# Mutating a helical minibinder against GINS subunit PSF1

The binder covers a helical surface of DNA replication complex GINS protein PSF1 from Neocallimastigaceae. This surface runs from a cluster of basic side chains, through a band of leucines and aromatic rings, to a region that mixes hydrophobic and acidic residues. The 63-residue minibinder lies against it with its first and third helices.

Target sequence: MYADQGAKLVKEAKKTQDILPEYNIELVRDVQREIRTLHHNTTVLLRQYDIRNSSQENPGASASIILHHQSLKRNKRCLLAYHYHRLKKIEEFCWELGHIPQELLPNLSSQETDFSTEYQSIINDYSSNFTGIDLSSSLEPPKDPYIEIRVLKDCGEIYTENGLVTLSKNSQHYLRRTDVEHLINEGYLKHIK

Starting binder sequence: NDEEDEFLERILEMAIDFIDNDDNSDEDKEEFKRFLERILERGPSPLVVAFVEIILDILFDDD

Computed backbone of the complex, before any changes:
Amino acid sequence: MYADQGAKLVKEAKKTQDILPEYNIELVRDVQREIRTLHHNTTVLLRQYDIRNSSQENPGASASIILHHQSLKRNKRCLLAYHYHRLKKIEEFCWELGHIPQELLPNLSSQETDFSTEYQSIINDYSSNFTGIDLSSSLEPPKDPYIEIRVLKDCGEIYTENGLVTLSKNSQHYLRRTDVEHLINEGYLKHIK
Amino acid sequence: NDEEDEFLERILEMAIDFIDNDDNSDEDKEEFKRFLERILERGPSPLVVAFVEIILDILFDDD
């Protein structure tokens, strides 16, 4: 009975792991309302139970208090899991695609939109030093003048034709070969493709 | 990114442990709230800010 809406919220999020469904504000608000109701009912039950009068035994009230408390915990965990899952998906889109796909933008809450915009701005500042311009590429050279590299050792920052690039250990970049070839030769970077 | 993901996961675990702990006093609740607020004051990444604000909203802000 209680916490059914919270469980539904989490199931909806997990059902679509590869895409981001519309933020279900109505169900979120329903779960939040249920949390308030459960908190109120627990307070009322505790007054009726009269903890100060420990000689009073009322097993039905004690069981009801426990069930309400467990439902509160479940609802809070469900809200937390729902929002965490969605933040992780937005993070994945920002890193893997550099943006949120346009078809998914209407699915974001206002708070998620604000976060994604700010997060994209930070990532794009890093990526503005990493040019993927030729990745859109009608180019088909025998050898690619841009290469994908993985940073093996922190290199600090380097200048490229599109600006400053920070080379942090384990990061991956798509950079012009001539800009990074010496770092590959010195063992700071590894050519992946 | 990896550091952020590990920190975010640790914060999630702390929030879940807080939710599950029946023995939280009013002082324990205030201490955890202040801990989250101190994270925000340090100026962490937008990802950490967004998640900590969600936790505060779920756990401490019924309005």

Every structure and effect described here is computed, and none rests on a binding measurement. All mutations are in the binder. Each variant is made from, and compared with, the working design, meaning the best-ranked sequence so far.

## D20S

D20S decreases predicted affinity. In helix 1, D20 forms a salt bridge with target R77 and a backbone hydrogen bond to target K73. Serine keeps only the backbone bond, the pose shifts, and binder L8 leaves target Y84. A short, neutral side chain is probably a poor partner for the arginine.

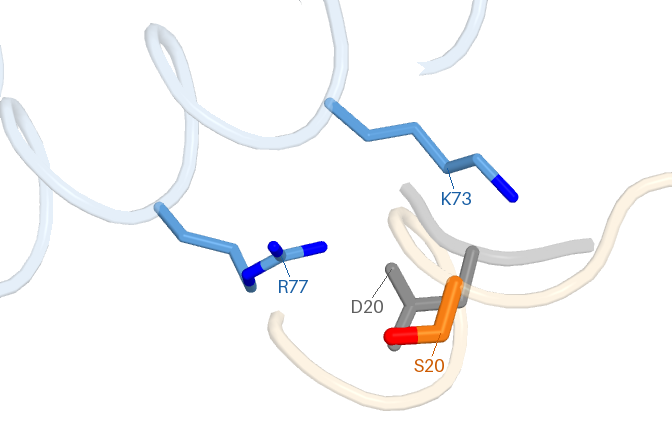
D20S beside target K73 and R77, with the old side chain gray, the new one orange and target residues blue. The close-ups each come from a single predicted structure, whose polar contacts are dashed; a bond that most other predictions lack is treated as absent in the text.

## N1R

The N1R variant ranks worse. The N-terminal asparagine only grazes target E91 and W95, whereas arginine lies against the W95 ring. This added contact does not explain the decline.

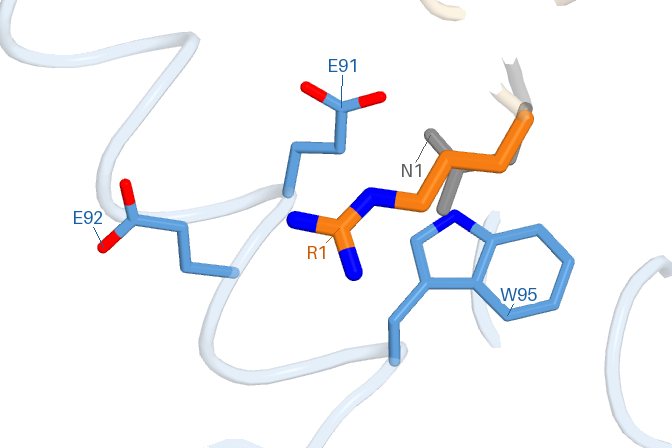
N1R with target E91, E92 and W95, the old binder overlaid on the new pose.

## I19Y/I55Y/I58W

With I19Y/I55Y/I58W, predicted affinity decreases sharply, and the binder cannot be placed reliably. Beforehand, I19 rests on target K73, K76 and R77, I58 on target K76, L79 and L80, and I55 just reaches L80. Three large rings may overcrowd this region, but their effects cannot be separated.

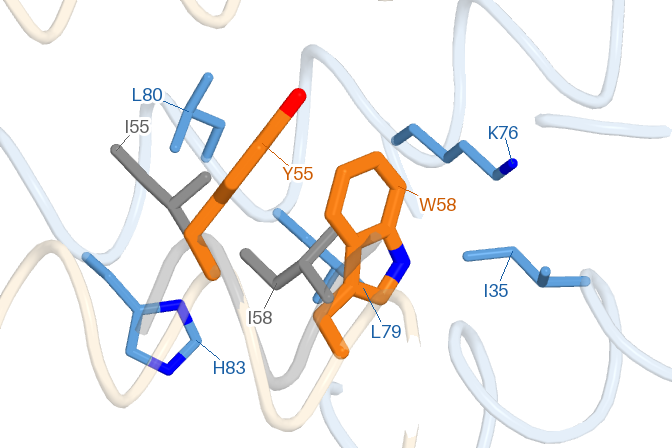
I58W and I55Y overlaid on the earlier pose, with target I35, K76, L79, L80 and H83.

## I19W

I19W alone ranks far worse. Tryptophan gives up the isoleucine's packing on target K73 and R77, instead touching target I35 and K76, with a backbone hydrogen bond to the latter. The binder moves and gains contacts, including a salt bridge from its E13 to R77, but binder E4 loses target Y119 and binder L12 loses target Y84. The indole seems too large to fit without displacing helix 1.

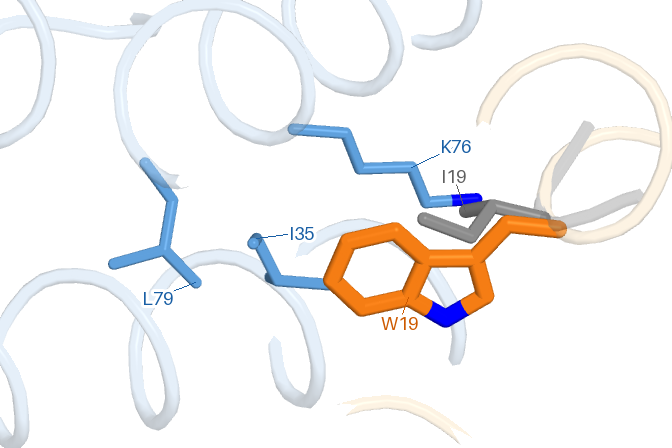
I19W with target I35, K76 and L79, the old binder overlaid on the new pose.

## D5S

Predicted affinity decreases with D5S. Near the start of helix 1, D5 pairs with target K88 while sitting close to the like-charged target E91. Serine removes that repulsion but reduces the salt bridge to a hydrogen bond, suggesting that the ion pair is worth more than the repulsion costs.

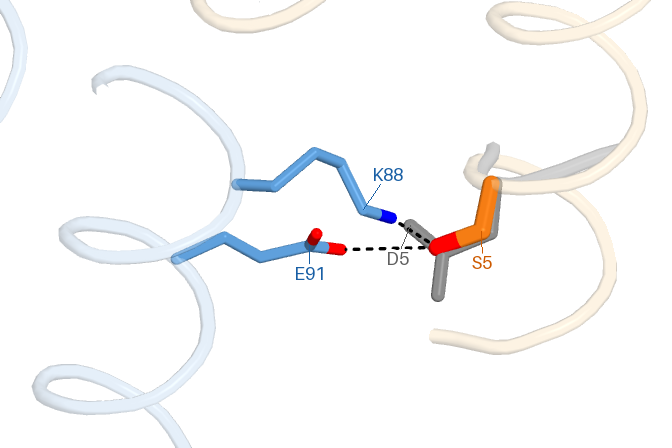
D5S with target K88 and E91, the old binder overlaid on the new pose.

## D20A

D20A brings a large decrease in predicted affinity. Alanine retains the backbone bond to target K73 but offers no polar group to target R77. Binder L8 also loses target Y84, and binder L12 and F51 lose target L80, although I55 gains it. Position 20 may therefore help seat the neighbouring hydrophobic core.

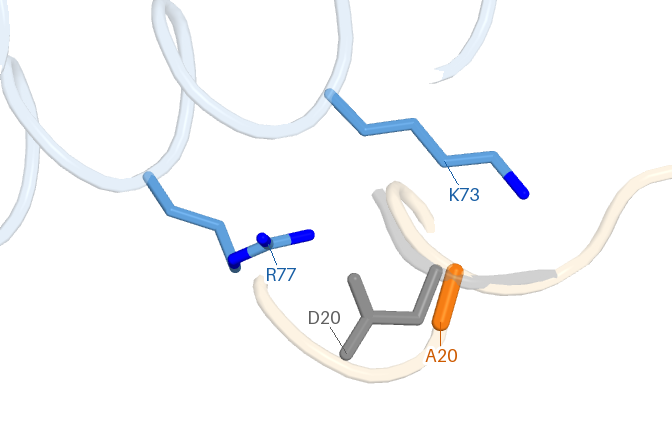
D20A beside target K73 and R77.

## L12M/F51Q/I54R

The L12M/F51Q/I54R combination ranks worse. Methionine preserves the leucine's contacts with target L80 and Y84. In helix 3, Q51 keeps Y84 but loses the phenylalanine's reach to target L80 and L87, while R54 stays on target H83 and trades L87 for a hydrogen bond to target Q111. The pose shifts. Polar groups plausibly cover these leucines poorly, though no mutation is isolated.

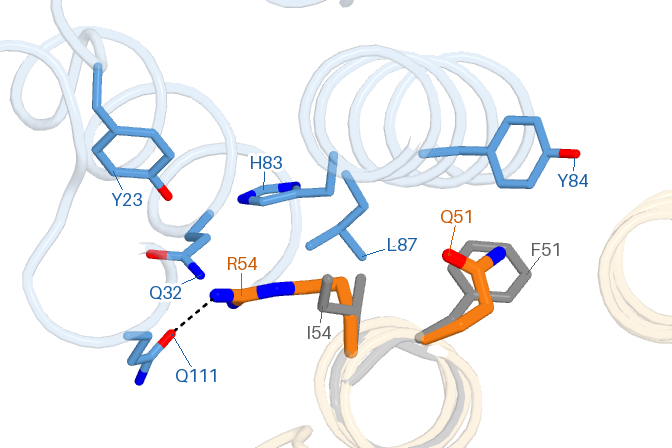
I54R and F51Q with target H83, Y84, L87 and Q111 among others, the old binder overlaid on the new pose.

## N1I/E4Y/D5E

N1I/E4Y/D5E ranks much worse. I1 settles against target W95, and E5 keeps the salt bridge to target K88 while pressing on the like-charged target E91. Y4 loses the glutamate's hydrogen bond to target Y119 and finds no stable partner, and the binder shifts. Either the lost bond or the crowded acids could contribute.

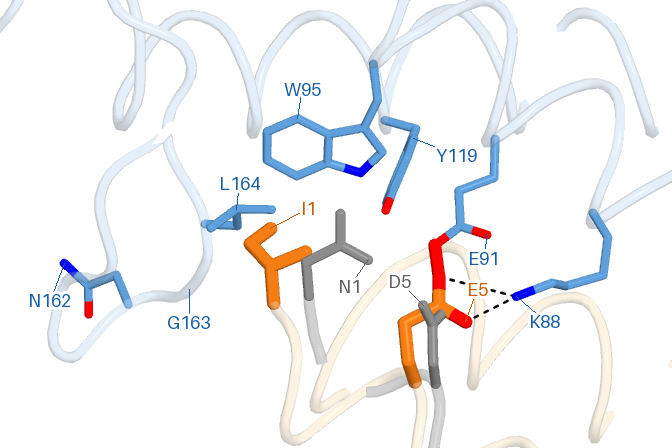
N1I and D5E with nearby target residues, including K88, E91, W95 and Y119.

## L59F

L59F decreases predicted affinity substantially. The leucine, late in helix 3, only brushes target K76, whereas phenylalanine packs on K76 and target L80. Binder A15 and I55 also gain L80, but I58 loses both residues and L47 loses target Y119. The ring appears to compete with I58 for the same surface.

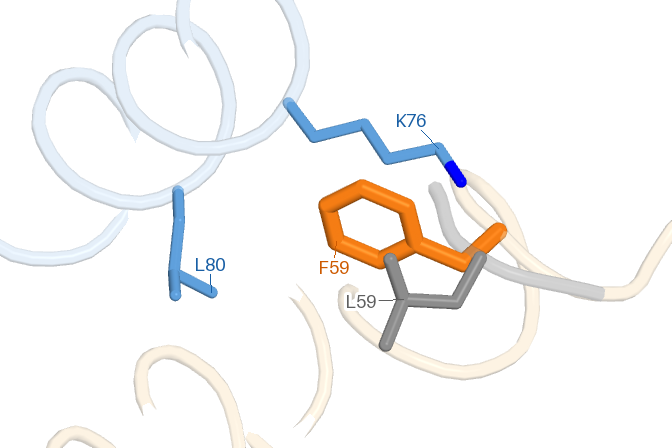
L59F with target K76 and L80, the old binder overlaid on the new pose.

## L8F/L47V/I58H

The L8F/L47V/I58H variant ranks far worse and has no dependable binding geometry. Originally, L8 contacts target Y84, L47 contacts target E91, F115 and Y119, and I58 covers target K76, L79 and L80. Enlarging the first, shortening the second or making the third polar could each disturb the fit.

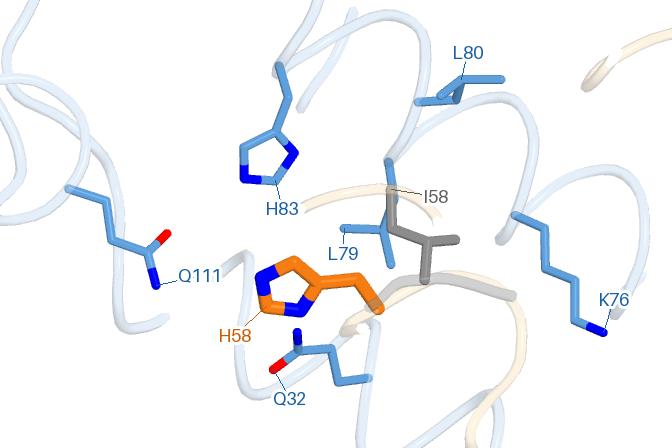
I58H overlaid on the earlier pose, with target residues including K76, L79, L80 and H83.

## D20W/L47V/F51Y

Predicted affinity decreases steeply for D20W/L47V/F51Y, and the pose is again uncertain. The mutations remove the charge facing target R77, shorten the side chain on target F115 and Y119, and add a hydroxyl to the ring lying on target L80, Y84 and L87. Their individual costs are unknown.

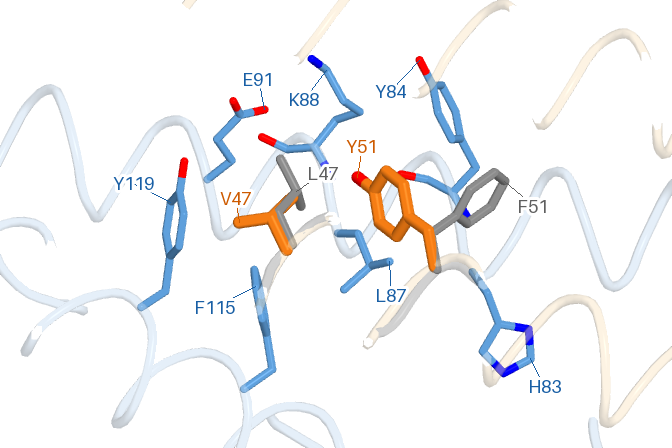
F51Y and L47V overlaid on the earlier pose, with target residues including Y84, L87, F115 and Y119.

## P46A/F51V/I55Y

P46A/F51V/I55Y also ranks far worse. In helix 3, A46 keeps the proline's contacts with target F115, E118 and Y119 but loses target I122. V51 holds target Y84 while losing L80 and L87, and Y55 now packs on L80. Binder E4 and L47 both lose Y119. Thinner hydrophobic coverage is a plausible cause, although the three changes are confounded.

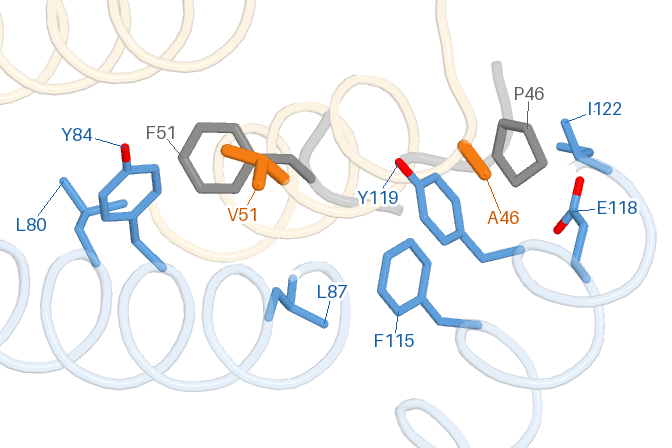
P46A and F51V with target L80, Y84, L87, F115, E118, Y119 and I122.

## F35Y

F35Y increases predicted affinity and becomes the working design. This binder position lies in helix 2, and neither ring makes a persistent contact with the target. The hydroxyl might affect the binder's own fold, but the interface offers no explanation.

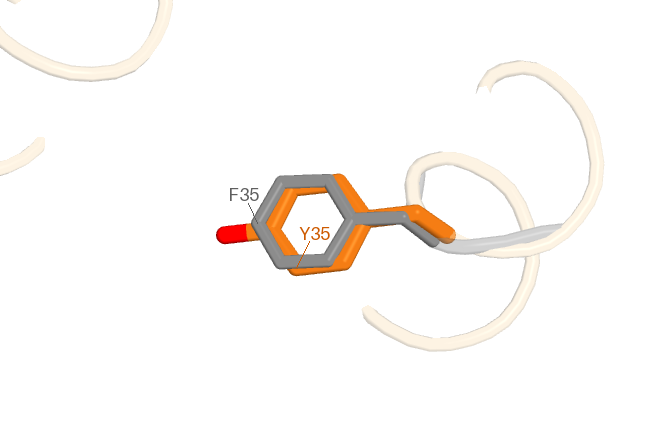
F35Y, with no target residue near enough to be drawn.

## D20N

D20N leaves predicted affinity essentially unchanged and is not adopted. Asparagine keeps the backbone bond to target K73 and replaces the salt bridge to target R77 with a hydrogen bond. Taken with the serine and alanine results, this suggests that reaching R77 with a polar group matters more than carrying a charge.

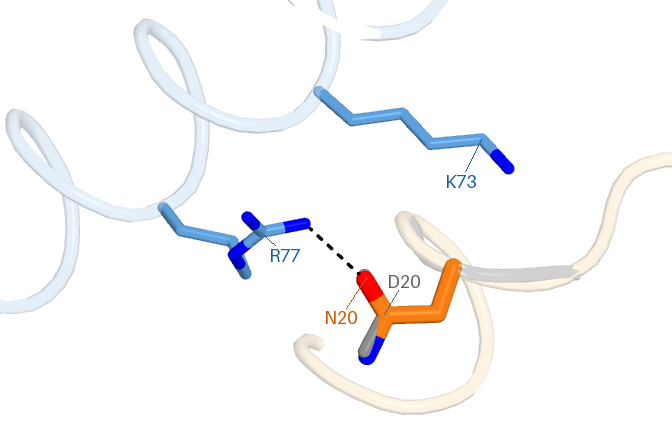
D20N with target K73 and R77, the old binder overlaid on the new pose.

## L12F

The L12F variant ranks about level with the working design and is not kept. Phenylalanine maintains the leucine's packing on target L80 and Y84 and adds target A81. Binder E4, I16 and I55 gain contacts too. There is apparently room for a ring here, but more contacts bring no computed advantage.

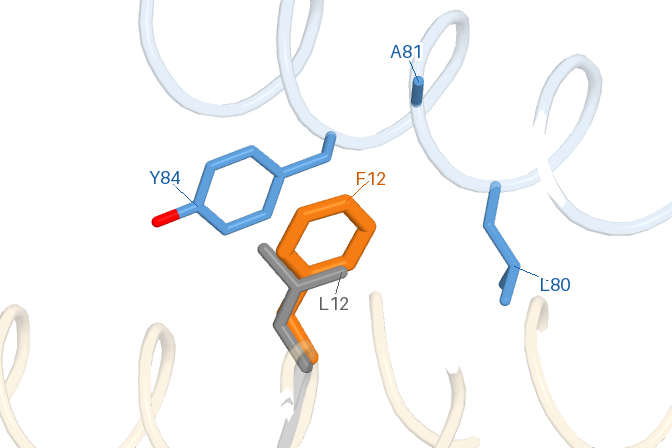
L12F against target L80, A81 and Y84.

## E9L/L12I/D20E

E9L/L12I/D20E causes a large decrease in predicted affinity, leaving no trustworthy model of the complex. In the working design, E9 skims target Y84, L12 lies on target L80 and Y84, and D20 pairs with target R77. Even conservative changes in branching or length might misalign helix 1, but the loss of the E9 charge could also be responsible.

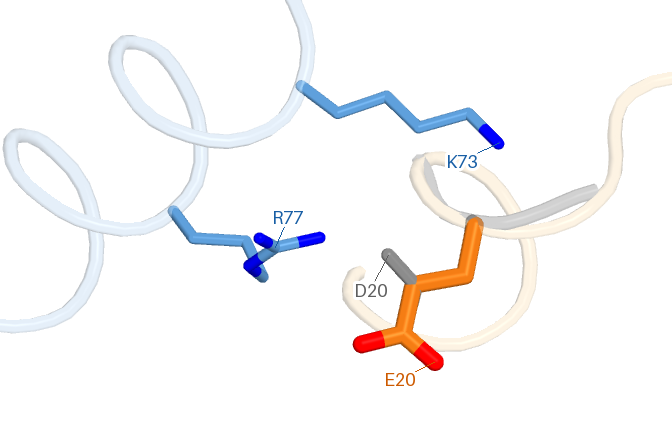
D20E overlaid on the earlier pose, with target K73 and R77.

## D61E

D61E ranks about the same, so the working design stands. The aspartate in the C-terminal tail has no lasting target contact, and the longer glutamate only just reaches target R36, probably too loosely to matter.

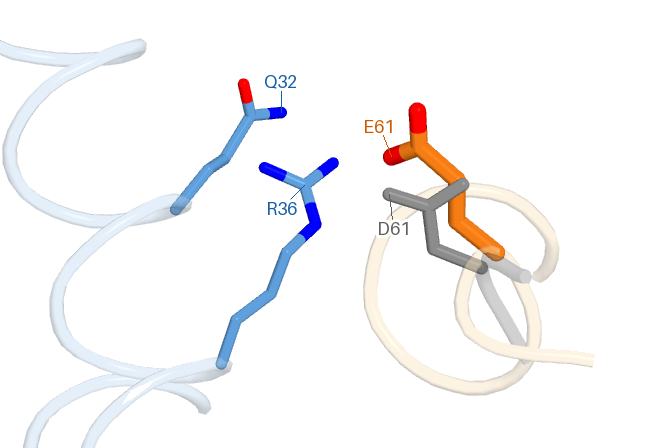
D61E near target Q32 and R36.

## N1S/D61E/D62F

Predicted affinity increases with N1S/D61E/D62F, and all three mutations are retained. N1 packs on target W95 in the working design, whereas serine touches it and target E91 and Y119 only lightly. E61 remains unengaged. F62 replaces an aspartate with no stable partner and lies across target Q32, I35 and R36, and the pose shifts.

A ring suits the isoleucine and the aliphatic parts of its polar neighbours, so this patch is a plausible source of the gain. D61E alone is neutral, but D62F is never separated from N1S.

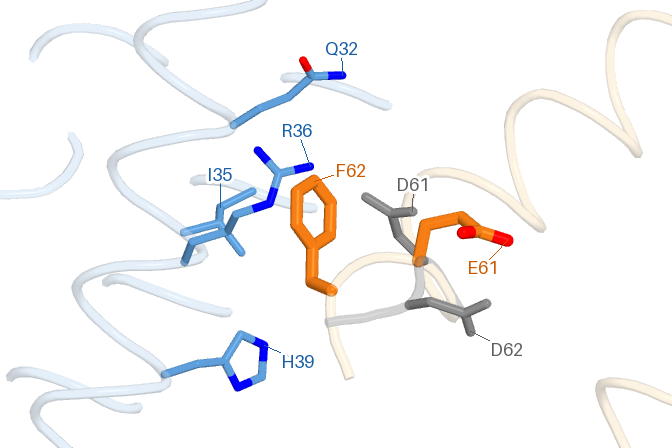
D62F and D61E with target Q32, I35, R36 and H39, the old binder overlaid on the new pose.

## The resulting design

The best design overall carries N1S/F35Y/D61E/D62F. It ranks better than the start, and its interface is predicted with confidence, largely preserving the original contacts and adding those of F62.

Final binder sequence: SDEEDEFLERILEMAIDFIDNDDNSDEDKEEFKRYLERILERGPSPLVVAFVEIILDILFEFD

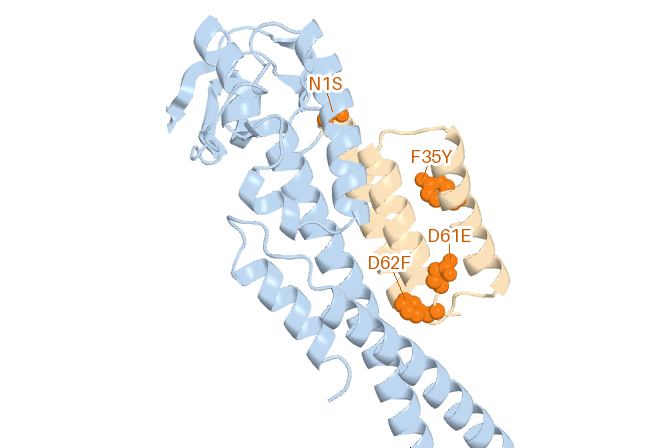
The final complex, with the target pale blue, the binder pale orange and the mutated side chains as orange spheres.

## What the target wants from a binder

The predictions favor a continuous hydrophobic face over target L79, L80, H83, Y84, L87, F115 and Y119. Binder L8, L12, P46, L47, A50, F51, I54 and I58 supply it, and position 12 accepts either leucine or phenylalanine. Variants that shrink these residues or make them polar rank worse, although that evidence comes from combined mutations.

Around this core, the models favor aspartate or asparagine at binder position 20 for target R77, aspartate over serine at 5 for target K88, and a compact isoleucine at 19. The best design also keeps binder E4 bonded to target Y119 and binder D22 to target H69 and K73. A phenylalanine at 62 may usefully extend coverage to target Q32, I35 and R36, and tyrosine is preferred at binder position 35 for reasons the contacts do not reveal.

The predictions argue against large rings at binder positions 19 and 59, side chains at 20 that cannot engage target R77, and arginine at position 1. Added contacts look most promising on uncovered surface, where they need not displace existing packing.